Researcher: The target is a Roadblock/LAMTOR2 domain-containing protein from Methanobacteriaceae.

Target sequence: MDKKEINIYLKQLVEGTQSNINGILIIQKNGQIINSVLPDQIDAQKISLFGTILVGSGERACDELNKGKLKQVMVGGDFGKIIFISNGDDEFLGALVPFETNYDDVLIELEIIAALINTLN

Starting nanobody, numbered sequentially: QVQLVESGGGSVQAGGSLRLSCVASGDTSSIQTVGWFRQAPGKEREGVAALFVIVGKTYYADSVKGRFTVSLDNAKNTVYLQMNSLKPEDTALYYCAASTRLSLYSFLRNNIDYWGQGTQVTVSA

Co-folded model of the target and the binder:
Amino acid sequence: MDKKEINIYLKQLVEGTQSNINGILIIQKNGQIINSVLPDQIDAQKISLFGTILVGSGERACDELNKGKLKQVMVGGDFGKIIFISNGDDEFLGALVPFETNYDDVLIELEIIAALINTLN
Amino acid sequence: QVQLVESGGGSVQAGGSLRLSCVASGDTSSIQTVGWFRQAPGKEREGVAALFVIVGKTYYADSVKGRFTVSLDNAKNTVYLQMNSLKPEDTALYYCAASTRLSLYSFLRNNIDYWGQGTQVTVSA
């Protein structure tokens, strides 16, 4: 599966399947957004900024507290959740999800996306 | 171009076990997801378990977690569903499913390219 197919896949997931995922991003840890599928009113750069801070802090916390490499970060608000997962040393994925979304299902979907990205590399 | 044939269904008492098999034939090279659905009388067909082939991840519906296991034998092109601690609520027609799409949410929405004919599982109290 190539990069064009990943773009189509992400768009279909967010827009065409009525999934419990409202937005997906692929972000390098330097803040560069590789791909984003988001609602029009959502600023991708803002999510990249917050994601970089949260993932970096989670990595440091896991290291300092001897929890190993960071796997995921979840931030929950009254009206939704933001979930990030690590993908190797240089990338992370983000998902915007409704409050009632099954957390484990979202993690499976993100891990599938990560595996697709890694197949390209 | 893919044919799916299920076997292993039958009748069992609550607490029992069954193992379903699904043999795939034809050109399976594009298959990305395999799994099982079930349909109880008067209900919609629902996803039970899935295996996402390239990533090796599995999915289970909440009602079967810890009791059912999906697996794949690539050498035999066979998908299995091991069903333990069966309950009367598990009574349904079970379908093998295969898809060229690699997505949990596509699977859960029945976006499936190939279906088997189904095998009946009946669990008596």

Modeller: All structures and binding changes here are computed predictions, not measurements.

Researcher: Binder R101, in CDR3, has no steady target contact. Characterise the predicted effect of R to F at position 101.

Modeller: Favourable: predicted binding improves, and this variant becomes the template. F101 packs against target Y9, Q12 and L13, probably giving that helical patch a nonpolar cover that the flexible, charged arginine did not. The gain comes despite binder K57 losing its salt bridge to target E111.

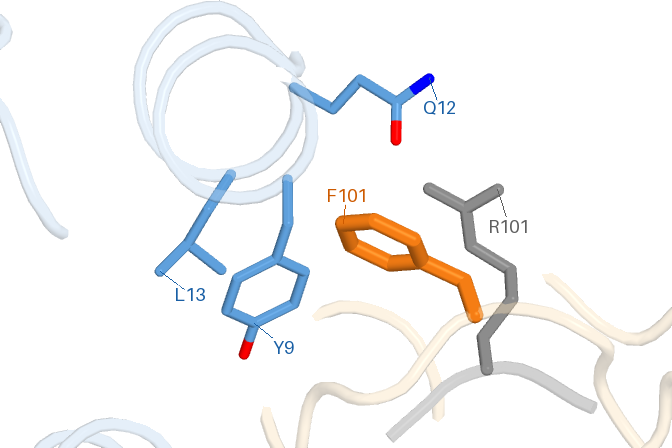
R to F at position 101 beside target Y9, Q12 and L13, with the old side chain gray, the new one orange and target residues blue. Throughout, dashed lines are the polar contacts of just the one model drawn; some don't hold up in repeat predictions, and the text doesn't count them.

Researcher: Next come L to T at position 104, Y to V at 105 and R to F at 109. The leucine touches target D105, I108 and E109; the tyrosine, N20, I21, D105, V106 and E109; the arginine, Q18 and N20. Is predicted binding worse or better?

Modeller: Far worse, and no reliable bound arrangement emerges. Shrinking two interface side chains while removing a hydrogen-bonding arginine may cost too much, but their effects cannot be separated.

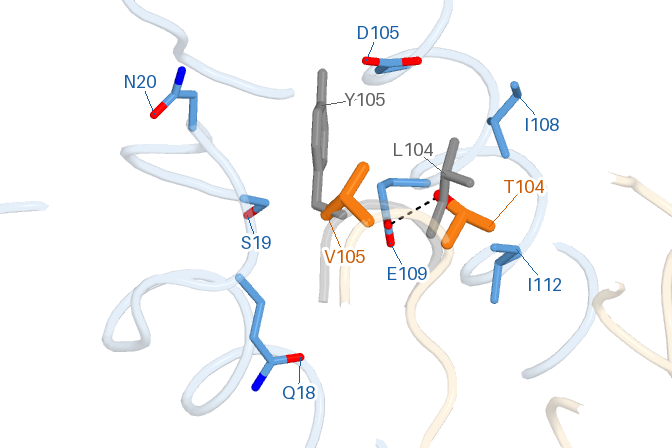
Y to V at position 105 and L to T at 104, near target N20, D105, I108 and E109.

Researcher: Binder F101 rests on target Y9, Q12 and L13. Can a variant with F to N at position 101 out-bind the template in the model?

Modeller: No, it falls far short. N101 makes no lasting contact, and binder Y105 slips off target D105 and V106. Like arginine, asparagine is polar and leaves the patch uncovered, which suggests the ring itself matters.

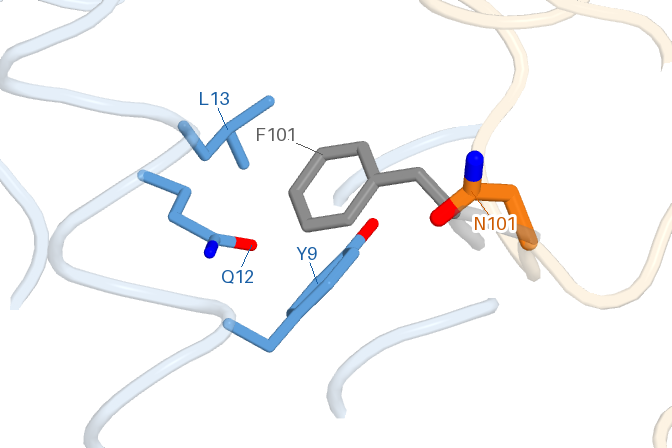
F to N at position 101, with target Y9, Q12 and L13.

Researcher: Binder Y105 lies against target N20, I21, D105, V106 and E109. What is the expected effect of Y to K at position 105?

Modeller: Unfavourable: predicted binding suffers. K105 forms a salt bridge with target D105, touches S19 and makes a backbone hydrogen bond to E109. Pairing charges apparently cannot replace the ring's broad packing.

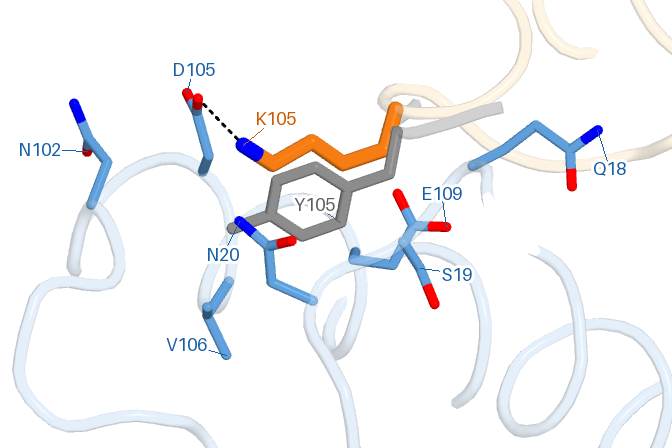
Y to K at position 105, near target S19, N20, D105, V106 and E109.

Researcher: Take F to P at position 52 and K to M at 57, both in CDR2, with L to F at 104. The originals touch target I112, E111, and the D105, I108 and E109 group, respectively. Is modelled binding worse or better?

Modeller: Much worse, with no dependable docking. Proline might distort CDR2, or phenylalanine might crowd the target helix, but no single mutation can be blamed.

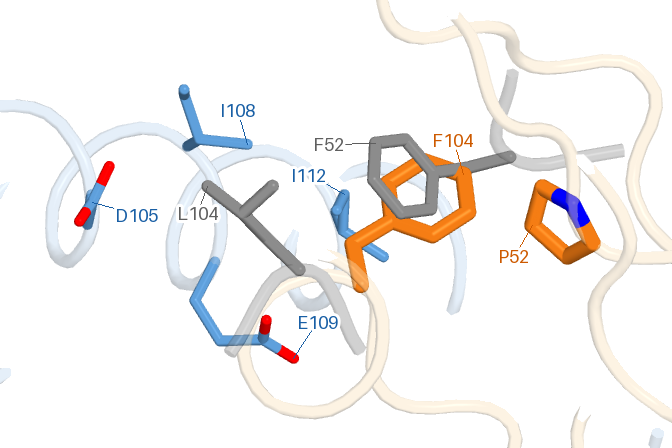
L to F at position 104 and F to P at 52, with target D105, I108, E109 and I112.

Researcher: Now Y to R at position 59, L to N at 102 and R to G at 109. The tyrosine grazes target D105 and I108, the leucine packs against I112 and L116 with a backbone hydrogen bond to Y9, and the arginine engages Q18 and N20. Is this variant predicted to beat the template?

Modeller: No, it falls well short. R59 gains a salt bridge to target D105, but N102 loses target I112 and G109 loses the hydrogen bond to target N20. Binder V55 also leaves target A115 and L116. Together, these losses plausibly outweigh the new charge pair.

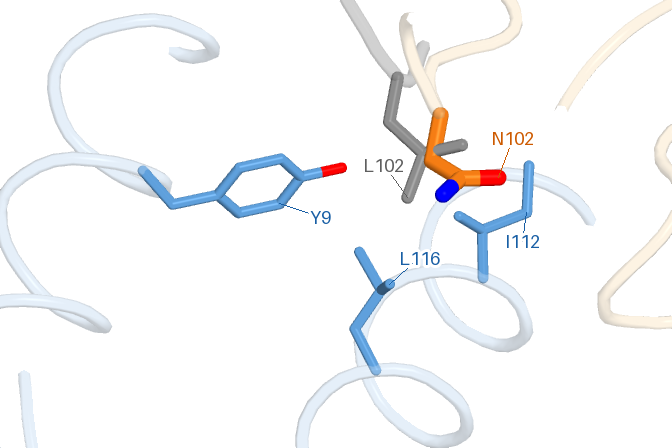
L to N at position 102, with target Y9, I112 and L116.

Researcher: Binder K57 packs against target E111. Characterise the predicted effect of K to I at position 57.

Modeller: Favourable: computed binding improves, making this the template. I57 retains target E111 and adds I112. The lysine had already lost its salt bridge, so a branched hydrocarbon probably gains nonpolar contact at little cost.

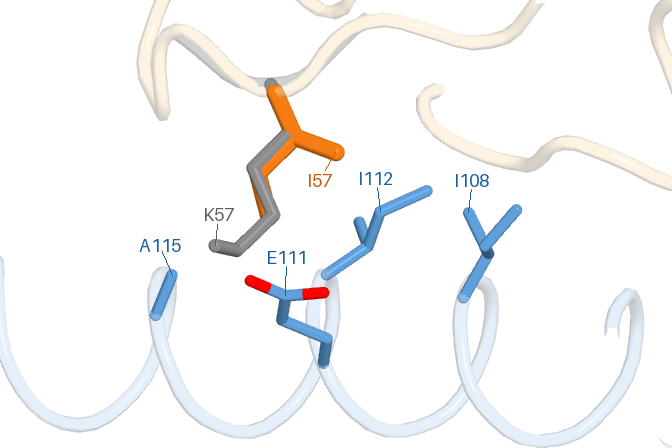
K to I at position 57, with target I108, E111, I112 and A115.

Researcher: Binder S103 hydrogen-bonds to target E109. Is predicted binding worse or better with S to H at position 103?

Modeller: Worse. H103 gives up that bond and settles on target Y9, Q12 and L13, while binder F101 loses all three. The two rings seem to compete for one patch.

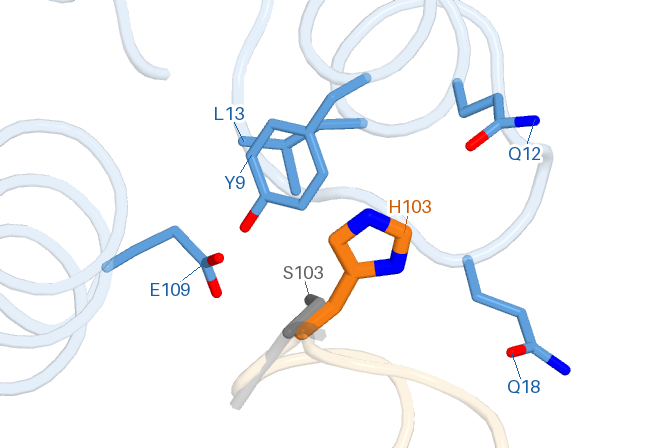
S to H at position 103, near target Y9, Q12, L13 and E109.

Researcher: Binder F107 has no consistent contact with the target. Can F to K at position 107 give stronger predicted binding than the template?

Modeller: No, it falls far below, and the model cannot place the binder with confidence. Target contacts do not explain this; the ring may support the shape of CDR3.

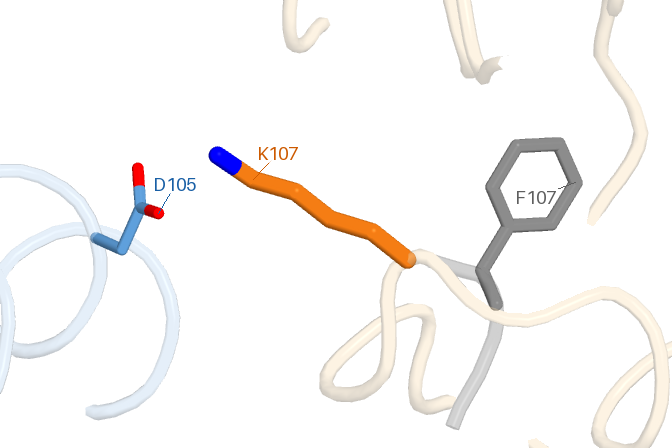
F to K at position 107, overlaid on the template's pose near target D105.

Researcher: Binder S106 touches target Q18, and their backbones share a hydrogen bond. What effect is expected from S to I at position 106?

Modeller: A favourable one: predicted binding improves, and this becomes the template. I106 packs against target T17 instead. Binder Y59 gains target I108 and binder L108 gains target D105, although binder Y105 loses target N20 and V106. The benefit may come from the loop resettling as much as from isoleucine itself.

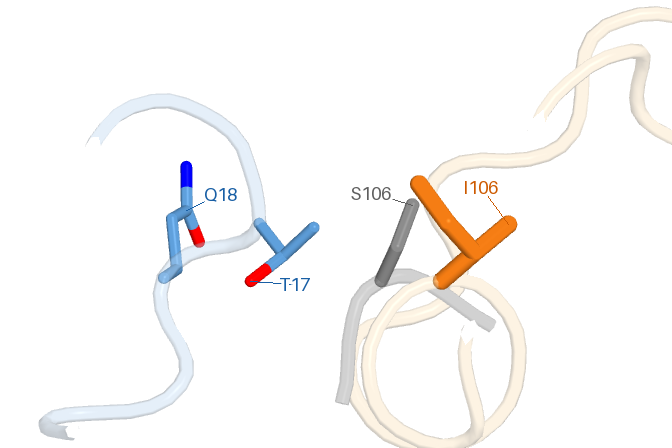
S to I at position 106, with target T17 and Q18.

Researcher: Binder I54, in CDR2, only brushes target L116 and T119. Is modelled binding worse or better with I to L at position 54?

Modeller: Worse. L54 does pack against target T119, so the contacts offer no clear explanation.

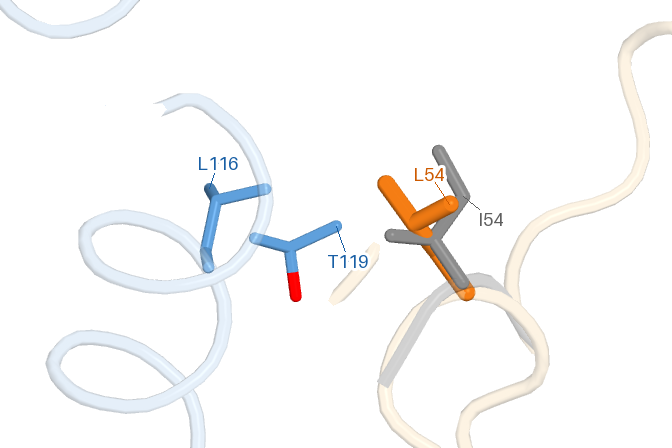
I to L at position 54, with target L116 and T119.

Researcher: Binder L108 sits against target D105. Is a variant with L to E at position 108 expected to out-bind the template?

Modeller: No, it falls far short and yields no trustworthy complex. A negative charge beside the target's aspartate is probably repelled, and losing leucine may also unsettle the loop.

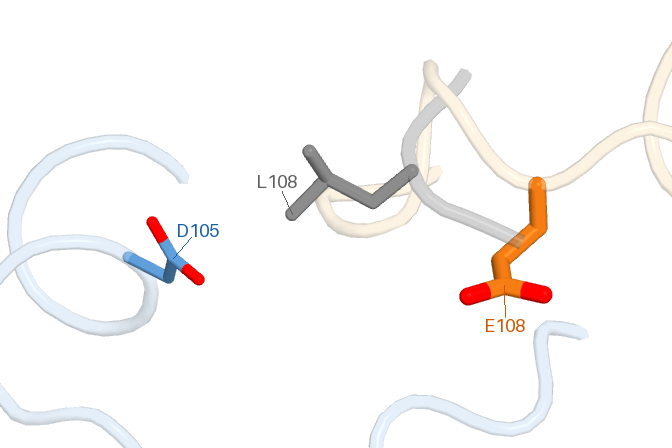
L to E at position 108, overlaid on the template's pose near target D105.

Researcher: Consider I to S at position 54, Y to F at 105 and I to S at 106. The first residue skims target L116 and T119, the second packs against T17, S19, D105 and E109, and the third against T17. Characterise the predicted effect.

Modeller: Favourable: predicted binding improves, and all three mutations enter the template. F105 contacts target T17, N20, I21, T101, D105, V106 and E109, while both serines make only glancing contact. Binder R109 gains a hydrogen bond to target S19. Without its hydroxyl, the ring may nestle better between the target's loops and helix, though no variant isolates that mutation.

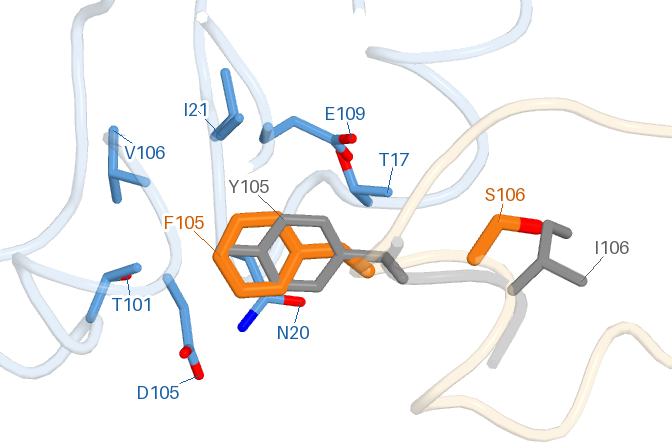
Y to F at position 105 and I to S at 106, near target T17, N20, I21, V106 and E109.

Researcher: Binder S103 now touches target L13 and still hydrogen-bonds to E109. Is predicted binding worse or better with S to L at position 103?

Modeller: Far worse. L103 loses the hydrogen bond and occupies target Y9 and L13, which binder F101 vacates. As with histidine, a larger side chain appears to displace a useful neighbour.

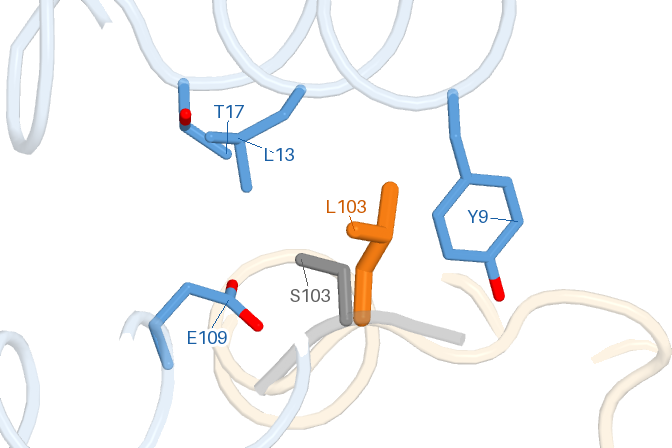
S to L at position 103, with target Y9, L13, T17 and E109.

Researcher: Take L to A at position 104, F to S at 105 and S to R at 106. The leucine touches target D105, I108 and E109, the phenylalanine spans the site around I21 and V106, and the serine grazes T17. Can this variant out-bind the template in the model?

Modeller: No, it falls well short. A104 and S105 both keep backbone hydrogen bonds to target E109, and R106 bonds to the backbone of target Q12. But A104 loses target D105, and all the ring's packing disappears. Hydrogen bonds seem unable to compensate, though each mutation's share is unknown.

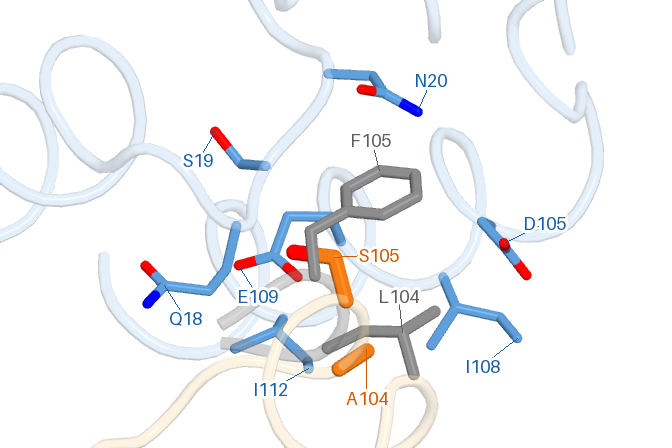
F to S at position 105 and L to A at 104, near target N20, D105, I108 and E109.

Researcher: Which design is best overall?

Modeller: The current template, with a confidently modelled interface and far better predicted binding than the start. It carries I to S at position 54, K to I at 57, R to F at 101 and Y to F at 105; position 106 is back to serine.

Final sequence: QVQLVESGGGSVQAGGSLRLSCVASGDTSSIQTVGWFRQAPGKEREGVAALFVSVGITYYADSVKGRFTVSLDNAKNTVYLQMNSLKPEDTALYYCAASTFLSLFSFLRNNIDYWGQGTQVTVSA

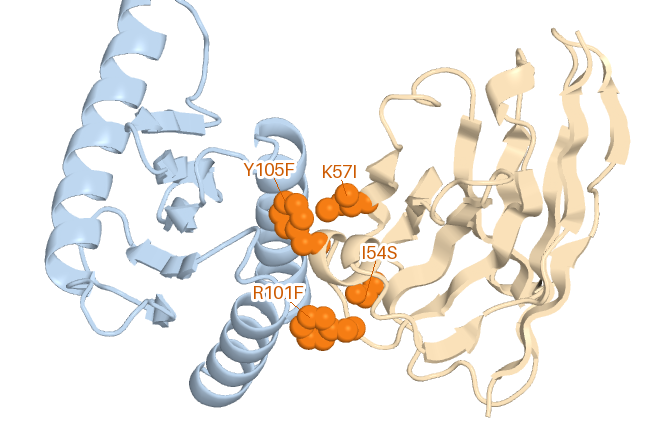
The whole final complex, with the target pale blue, the binder pale orange and side chains that differ from the start as orange spheres.

Researcher: What does this target want from a binder?

Modeller: The predictions favour broad nonpolar packing, led by two CDR3 rings: binder F101 on target Y9, Q12 and L13, and binder F105 around target I21, V106 and E109. Binder F52, V55, I57, L102 and L104 cover the helical face from target D105 to L116, although only position 57 among these was changed alone. Between the rings, the model prefers a small serine at binder position 103, hydrogen-bonded to target E109. Binder R109 adds hydrogen bonds to target S19 and N20.

The predictions argue against bulk at binder position 103, polar replacements for either ring, trading packing for a salt bridge, and putting lysine in place of binder F107 or glutamate in place of binder L108, even though neither packs against the target in the final design.